Designing a minibinder against a Sphingobacterium histidine kinase domain

A tryptophan on one of the target's helices was the landmark of this site, with methionine, leucines and glutamines along the neighbouring surface. The target was a Sphingobacterium protein containing a signal transduction histidine kinase internal region, possibly just one domain of it. All structures and outcomes here were computed, so they are plausible predictions that no experiment has checked.

Target sequence: MSTIINRILRKKSVRNIEALALANRLSFTTSQLDHFLLGKVMAAGTSEWTAYAALQQKLLMLDVDRPIPMEEEVEILIAYLTIVETLMPDGFLLKWDNRFQSDSAVMLPPLLLFPMIQHAVANGYNRTSSHPIRIRLSGSDKILLLDVSHRVNPYLDGQFDTTFLRDFQQRLQFLFPEQHSLLLNSNSNTCRATLTIRF

Starting binder, 87 residues: SKELLKEVKKEKKEVQEIIKKLKKKVPNADNPEKGRALLMALSSYKKIESFLKFMIDVLKKKGDSPEIIKIVEIVLIQIEALRKKLS

A model of the two together, with the target as the first chain:
Amino acid sequence: MSTIINRILRKKSVRNIEALALANRLSFTTSQLDHFLLGKVMAAGTSEWTAYAALQQKLLMLDVDRPIPMEEEVEILIAYLTIVETLMPDGFLLKWDNRFQSDSAVMLPPLLLFPMIQHAVANGYNRTSSHPIRIRLSGSDKILLLDVSHRVNPYLDGQFDTTFLRDFQQRLQFLFPEQHSLLLNSNSNTCRATLTIRF
Amino acid sequence: SKELLKEVKKEKKEVQEIIKKLKKKVPNADNPEKGRALLMALSSYKKIESFLKFMIDVLKKKGDSPEIIKIVEIVLIQIEALRKKLS
């Protein structure tokens, strides 16, 4: 009796770990080739294509299994945000606030800062400057805090109900079991995502 | 949900054949949902590559700027490299 139950429980645990490992790769890969951003670049001119190719070269060099310095993650993110601001229509507004401070080097799995921000860019109601996308990075060598808010999109049933964010949640569970929190909240006007990672 | 069932039936035979091919390339590809997710990612890359090749052809035939054609060719190479890493 207990041997059969233990075998069944071990098989469920192995499949769960394998599913999380796949989500880790899929979340990373989706952030690494942003279909929404590429779609916007396709309608743009030479300078936007050039900036995109430079960003995409940096992304190509990343390895899902090799941690990078926080400074490198932020540098790549700033390159991404710069292109987004160039490509989005008039009235698009993005506010970036980096308050992260650490006495020692912080290494993280690559592209952890991207899914919440990419989601806000692709899925927010971004037609008006009165509701900017707001991004705040804070924390230290002990804790990472990322806050992202954007305008509710009235044309979506679920503001956070996407495979992309489900894969990201499973990536966080794979990388930081019991050491993370991803809070996704919306009201009638604003969507807010809050990521906490304890190192 | 009826629309999702229709898609599942249409893909059933195709997915089963591709899962067999992928088992040799991806460790633990026995899970059908895992295999399908990987296939969709690879298919998405191939669609983008095909569209960029078409775009390059159109730009060359119109006699457009060599600068933008060159950059689009670089991006195509980058996406092909990403797809090969995923395979």

The binder's second and third helices faced the target, meeting around target Trp49. Each variant was made from, and compared with, the best design so far, called the current lead. All mutations were in the binder.

1. Y45E and A81V changed Tyr45 on helix 2, which lay against target Leu33, and Ala81 on helix 3, which met target Leu60. Predicted binding verdict: greatly worsened. The variant had no reliable docked position. A charge beside leucine or crowding by valine could have been responsible.

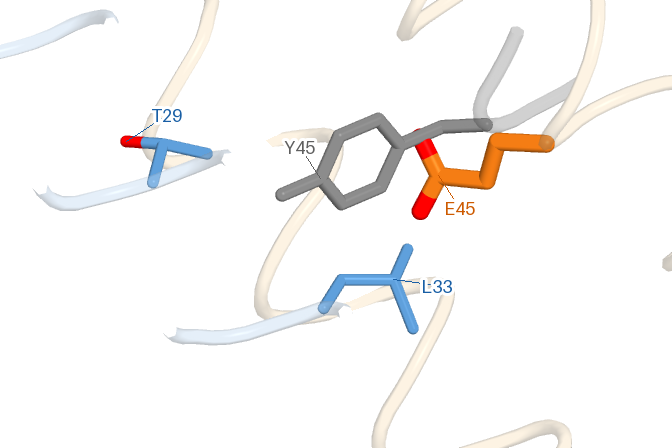
Y45E near target Thr29 and Leu33, with the old side chain gray, the new one orange and target residues blue. Throughout, dashed lines are the polar contacts of just the one model drawn; the text counts only contacts that most of the models share.

2. V26Q and Y45W replaced Val26, a loop residue without steady target contact, and the tyrosine resting on target Leu33. Against the current lead, the variant lost heavily on predicted affinity. No dependable complex emerged. Tryptophan may have been too bulky, although the loop mutation could also have contributed.

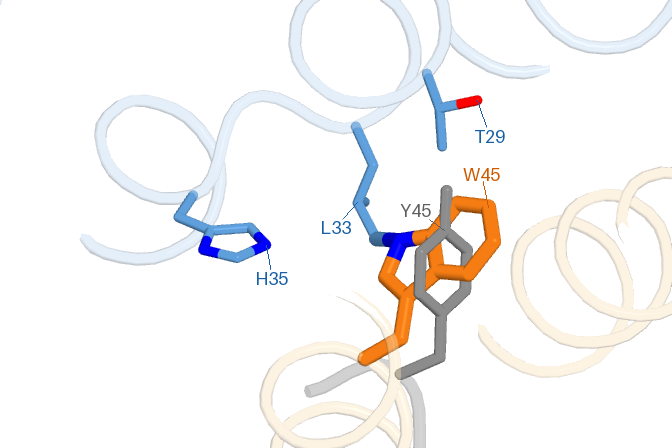
Y45W with target Thr29, Leu33 and His35.

3. V75Y altered Val75 on helix 3, which nestled against target Trp49, Tyr52 and Ala53. The call for V75Y: predicted binding was sharply down. The binder's placement became uncertain, probably because a large ring could not fit the space valine had filled.

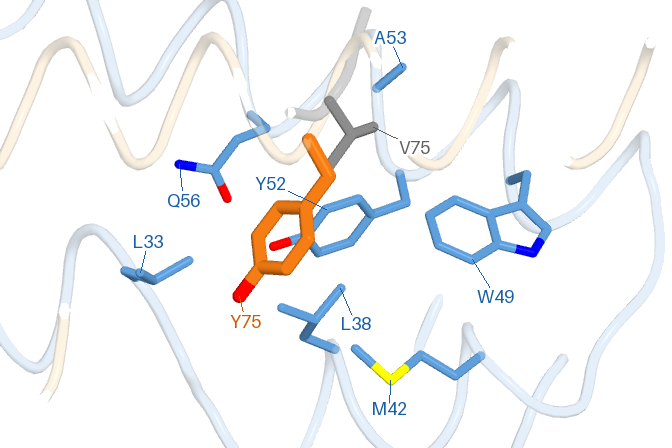
V75Y laid onto the earlier design's pose, among target residues including Trp49, Tyr52 and Ala53.

4. E67A and A81P both fell on helix 3, where Glu67 grazed target Thr46 and Ala81 met target Leu60. The predicted verdict on binding: much worsened. No convincing arrangement was found. Proline lacks the backbone NH that helical hydrogen bonding needs, making it the likelier cause, but it was not tested alone.

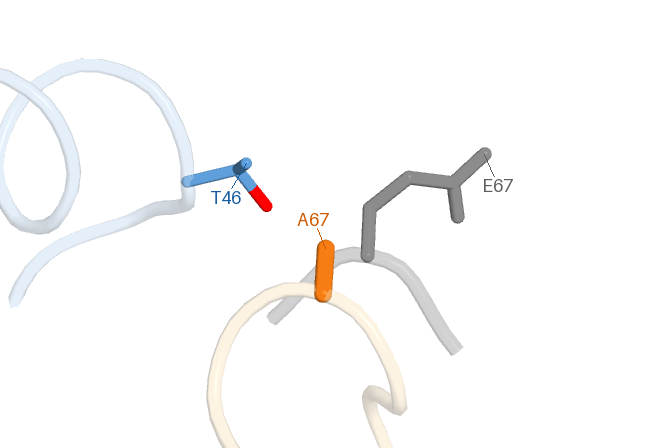
E67A beside target Thr46.

5. V75L added one carbon to the valine facing target Trp49, Tyr52 and Ala53. Against the current lead, this variant lost badly on predicted affinity. It could not be docked with confidence. Leucine is as nonpolar as valine, so this result and the tyrosine result together suggested a tight limit on size or shape.

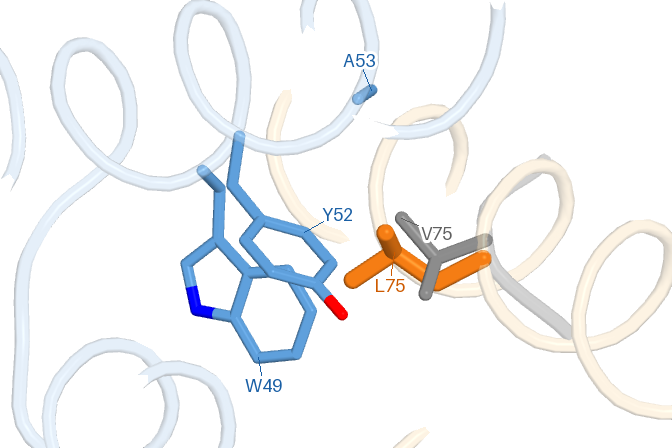
V75L superimposed on the earlier design's pose, with target Trp49, Tyr52 and Ala53.

6. A41I and I48T changed helix 2, where Ala41 brushed target Leu26 and Ile48 leaned on target His35. The call for this pair: predicted binding was down. Ile41 packed against target Arg25 and Leu26, and Thr48 hydrogen-bonded to His35. The binder shifted, gaining a salt bridge from its Arg36 to target Asp167, while its Ile71 and Val75 lost their packing on target Trp49. The new contacts apparently did not repay that loss.

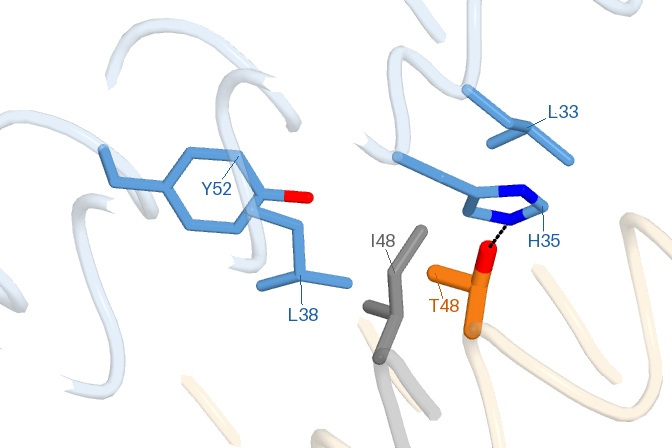
I48T with target Leu33, His35, Leu38 and Tyr52, the old binder laid onto the new pose.

7. M55K replaced Met55 on helix 2, which rested on target Trp49. Predicted binding verdict for M55K: improved. Lys55 packed on target Met42 and hydrogen-bonded to its backbone. Binder Ile68 gained contacts with target Gly45 and Thr46, and binder Gln78 with target Leu60, though binder Leu86 lost its backbone hydrogen bond to target Arg25. Lysine probably suited the spot because its carbon chain can pack while its amine reaches a carbonyl. This variant became the current lead.

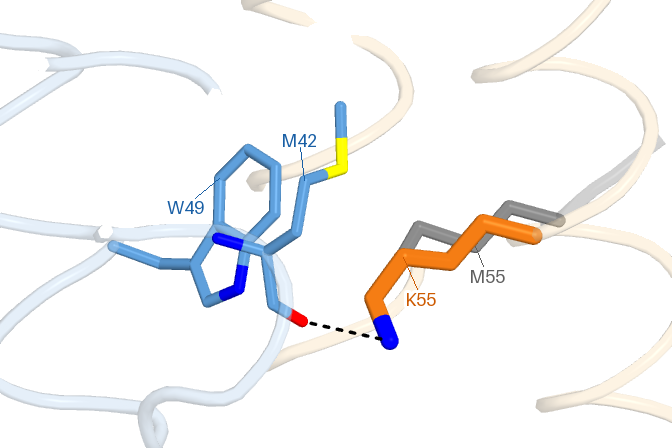
M55K with target Met42 and Trp49.

8. A37Q and I79V changed Ala37 on helix 2, which skimmed target Leu26, and Ile79 on helix 3, which packed on target Leu33. Against the current lead, the variant won on predicted affinity. Gln37 only brushed target Leu26 and Asp167, while Val79 kept the Leu33 contact. Binder Tyr45 traded packing on target Thr29 for a hydrogen bond to its backbone, and binder Ile48 exchanged target Leu38 for Leu33. The smaller valine may have let its neighbours settle, but neither mutation was isolated. Both were carried forward with M55K.

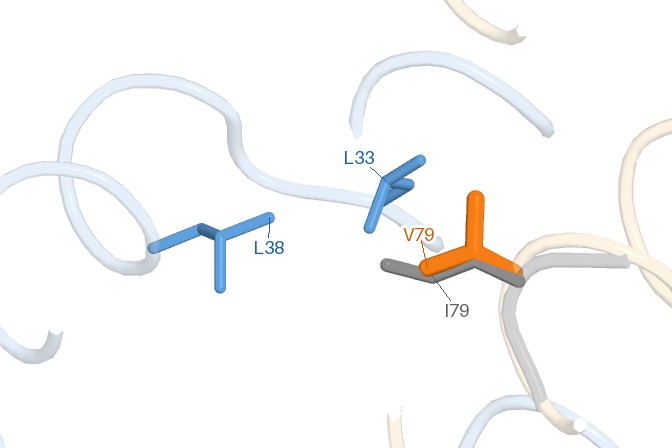
I79V with target Leu33 and Leu38.

9. S44E and Y45L replaced neighbours on helix 2: Ser44, which grazed target His35, and Tyr45, which packed on target Leu33 and bonded to the Thr29 backbone. The call here: predicted binding was far down. No reliable binding position remained. Leucine offers neither a ring nor a hydroxyl, a plausible cause, though this pair alone could not establish it.

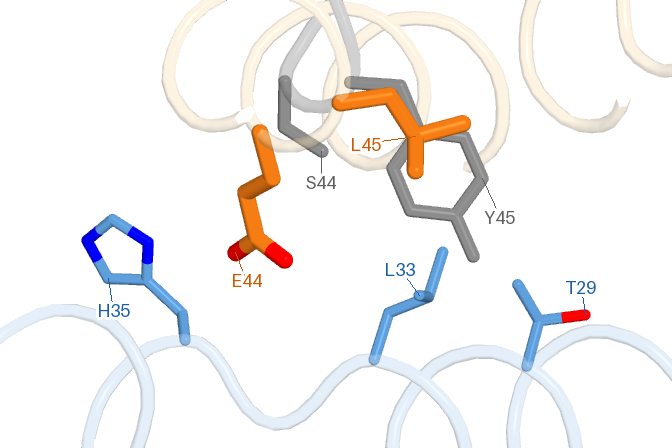
Y45L and S44E with target Thr29, Leu33 and His35.

10. S44E alone changed the serine at the fringe of target His35. Predicted binding verdict: essentially steady, and the current lead stayed. Glu44 also made only glancing contact with His35. Its tolerance pointed to the loss of Tyr45 as the main problem in the previous variant.

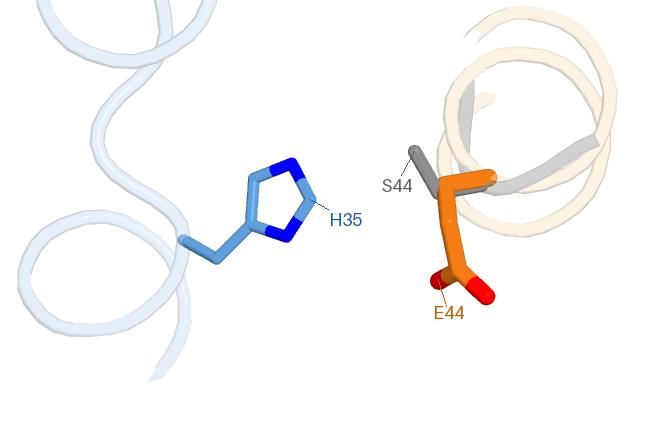
S44E beside target His35.

11. D64V and Q78V replaced Asp64, a loop residue with no steady target contact, and Gln78 on helix 3. The glutamine hydrogen-bonded to target Gln57 and the Ala53 backbone, and packed on target Gln56 and Leu60. Against the current lead, the variant lost heavily on predicted affinity. Its docking was uncertain. Valine's side chain cannot form hydrogen bonds, which offered one possible explanation.

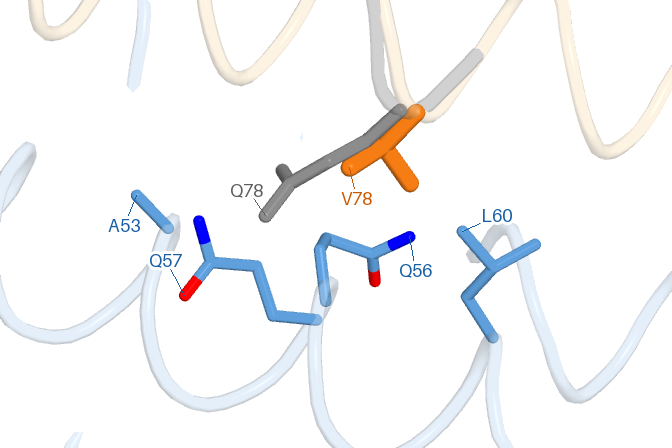
Q78V with target Ala53, Gln56, Gln57 and Leu60.

12. Q78V alone removed the same glutamine spanning target Ala53, Gln56, Gln57 and Leu60. The call for Q78V: predicted binding was steeply down. Val78 retained only the Leu60 contact, and the binder shifted. This mutation was thus damaging by itself, probably because the position needed glutamine's reach and hydrogen bonds.

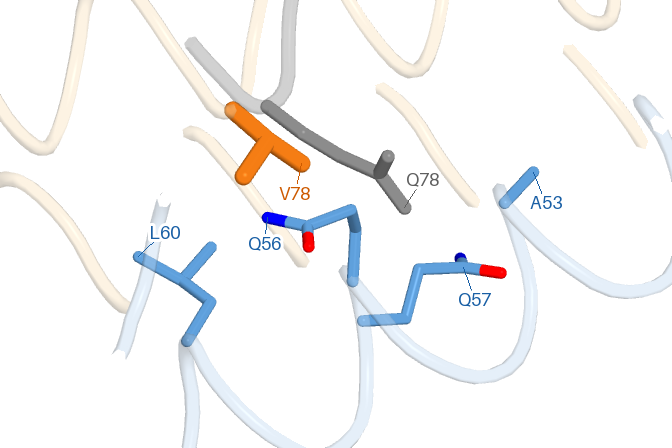
Q78V as a single mutation, with target Ala53, Gln56, Gln57 and Leu60.

13. L82R and L86Y changed the end of helix 3. Leu82 packed on target Gln32 and Leu60, while Leu86 lightly touched target Arg25, Leu26 and Thr29. Predicted binding verdict: greatly worsened. Arg82 kept Leu60 and bonded to the backbone of target Leu62, while Tyr86 just grazed Thr29. The binder moved, its Tyr45 losing the bond to Thr29 and its Val75 leaving target Trp49 and Tyr52. The larger side chains may have levered it out of place.

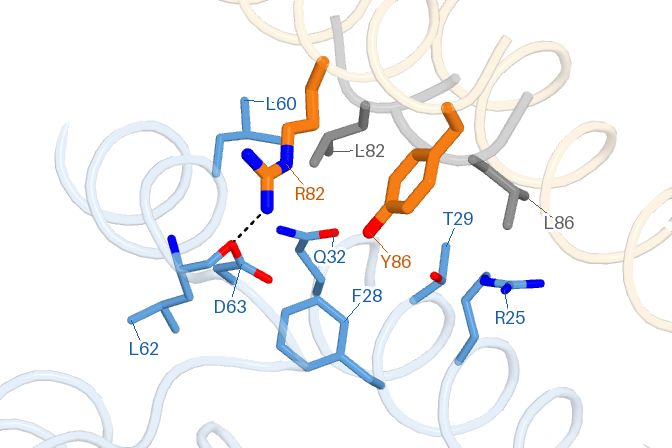
L82R and L86Y among target residues including Thr29, Gln32, Leu60 and Leu62.

14. K85R replaced Lys85 on helix 3, which hydrogen-bonded to the backbone of target Leu60. Against the current lead, the variant roughly tied on predicted affinity and was not kept. Arg85 preserved the bond and packed on Leu60, while binder Ala81 lost that contact. Either long, positive side chain seemed able to serve.

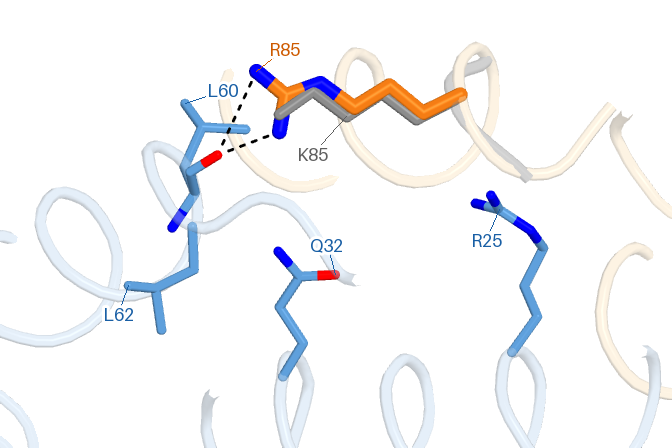
K85R with target Arg25, Gln32, Leu60 and Leu62.

15. N31F and D64V changed two loop residues: Asn31, which skimmed target Arg15, Glu18 and Ala19, and Asp64, which had no steady target contact. The call for this pair: predicted binding was down. Phe31 merely brushed Arg15, and Val64 found no lasting partner. The contacts did not explain the decline, though exposing nonpolar groups on loops may have been unfavorable.

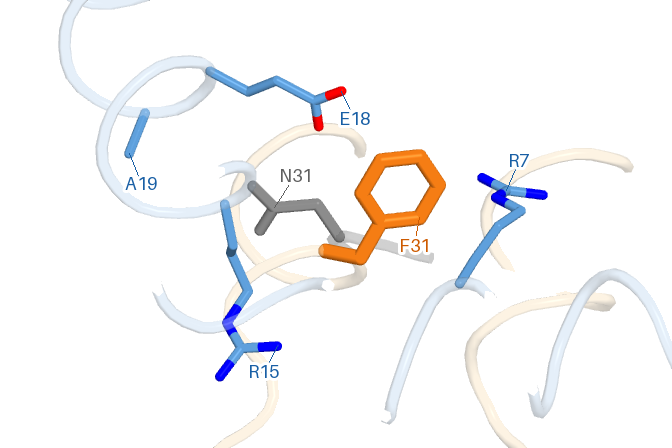
N31F with target Arg7, Arg15, Glu18 and Ala19.

16. I18L and S44R changed Ile18 on helix 1, which packed on target Glu18, and Ser44, which grazed target His35. Predicted binding verdict: about steady, leaving the current lead in place. Leu18 had no steady target contact, and Arg44 barely reached His35. Binder position 44 had now accepted either charge, as expected at an interface edge.

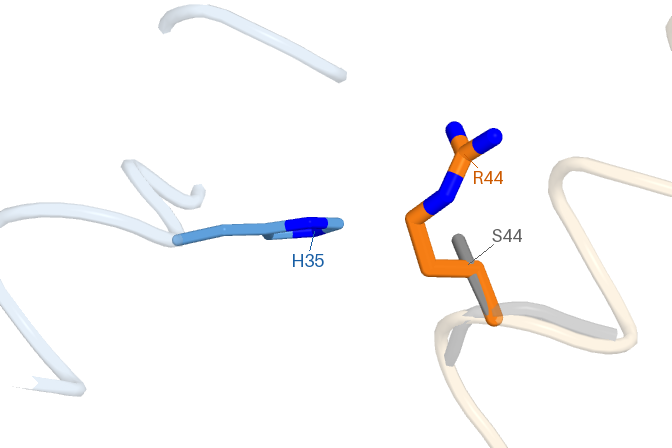
S44R beside target His35.

17. I48D replaced the helix 2 isoleucine lying on target Leu33 and His35. Against the current lead, the variant came out about level on predicted affinity and was set aside. Asp48 hydrogen-bonded to His35 and packed on target Leu38, while binder Asp30 came near the like-charged target Glu18. The new bond may have offset the lost Leu33 contact, so polarity here was not harmful in itself.

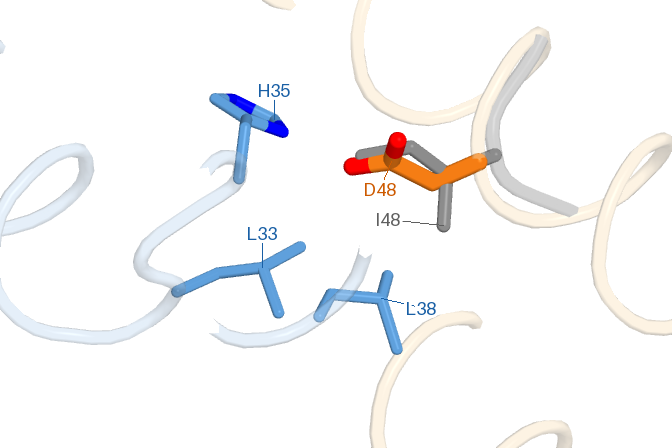
I48D with target Leu33, His35 and Leu38.

18. N31Y replaced the loop asparagine that skimmed target Arg15, Glu18 and Ala19. The call for N31Y: predicted binding was roughly flat, and the current lead stayed. Tyr31 packed on Glu18, and the binder shifted, its Tyr45 and Leu86 gaining packing on target Thr29 while its Lys34 lost Ala19. The gains and losses apparently cancelled.

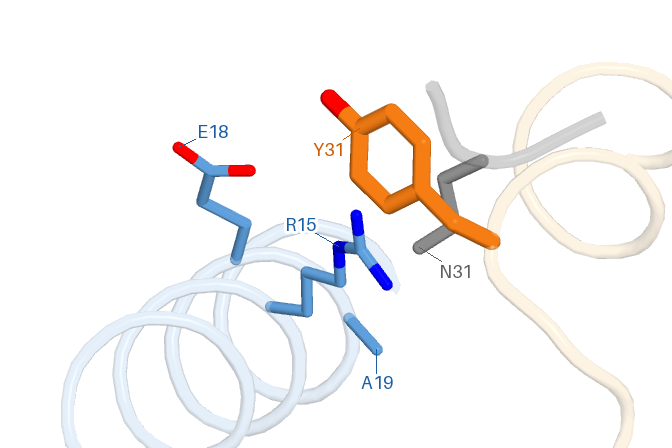
N31Y with target Arg15, Glu18 and Ala19.

The best design overall was variant 8, carrying A37Q, M55K and I79V. Its predicted binding was far better than the starting design's, and its interface was modelled with confidence.

Final binder: SKELLKEVKKEKKEVQEIIKKLKKKVPNADNPEKGRQLLMALSSYKKIESFLKFKIDVLKKKGDSPEIIKIVEIVLIQVEALRKKLS

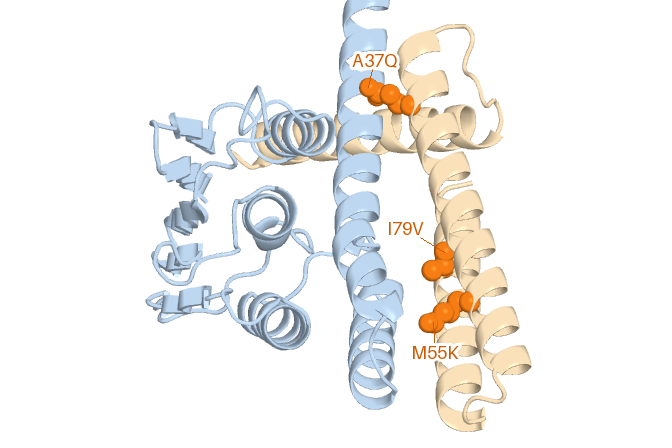
The whole final complex, with the target pale blue, the binder pale orange and side chains that differ from the start as orange spheres.

The predictions favored a nonpolar cluster around target Trp49, supplied by binder Leu52, Ile68, Ile71, Val72 and Val75, with compact valine preferred at 75. Around it they favored side chains that both packed and hydrogen-bonded: binder Lys55 at target Met42, binder Gln78 at target Ala53 and Gln57, and binder Tyr45 at target Thr29 and Leu33. Lysine or arginine at binder position 85 suited the target Leu60 backbone. Binder Val79, Ala81 and Leu82 completed the nonpolar surface, although their roles were not isolated. Binder position 44 tolerated either charge, 48 accepted aspartate and 31 accepted tyrosine. The predictions argued against enlarging Val75, replacing Tyr45 or Gln78, and, more tentatively, putting proline in helix 3 or bulk at its end. New peripheral contacts did not pay when they came with lost packing on target Trp49.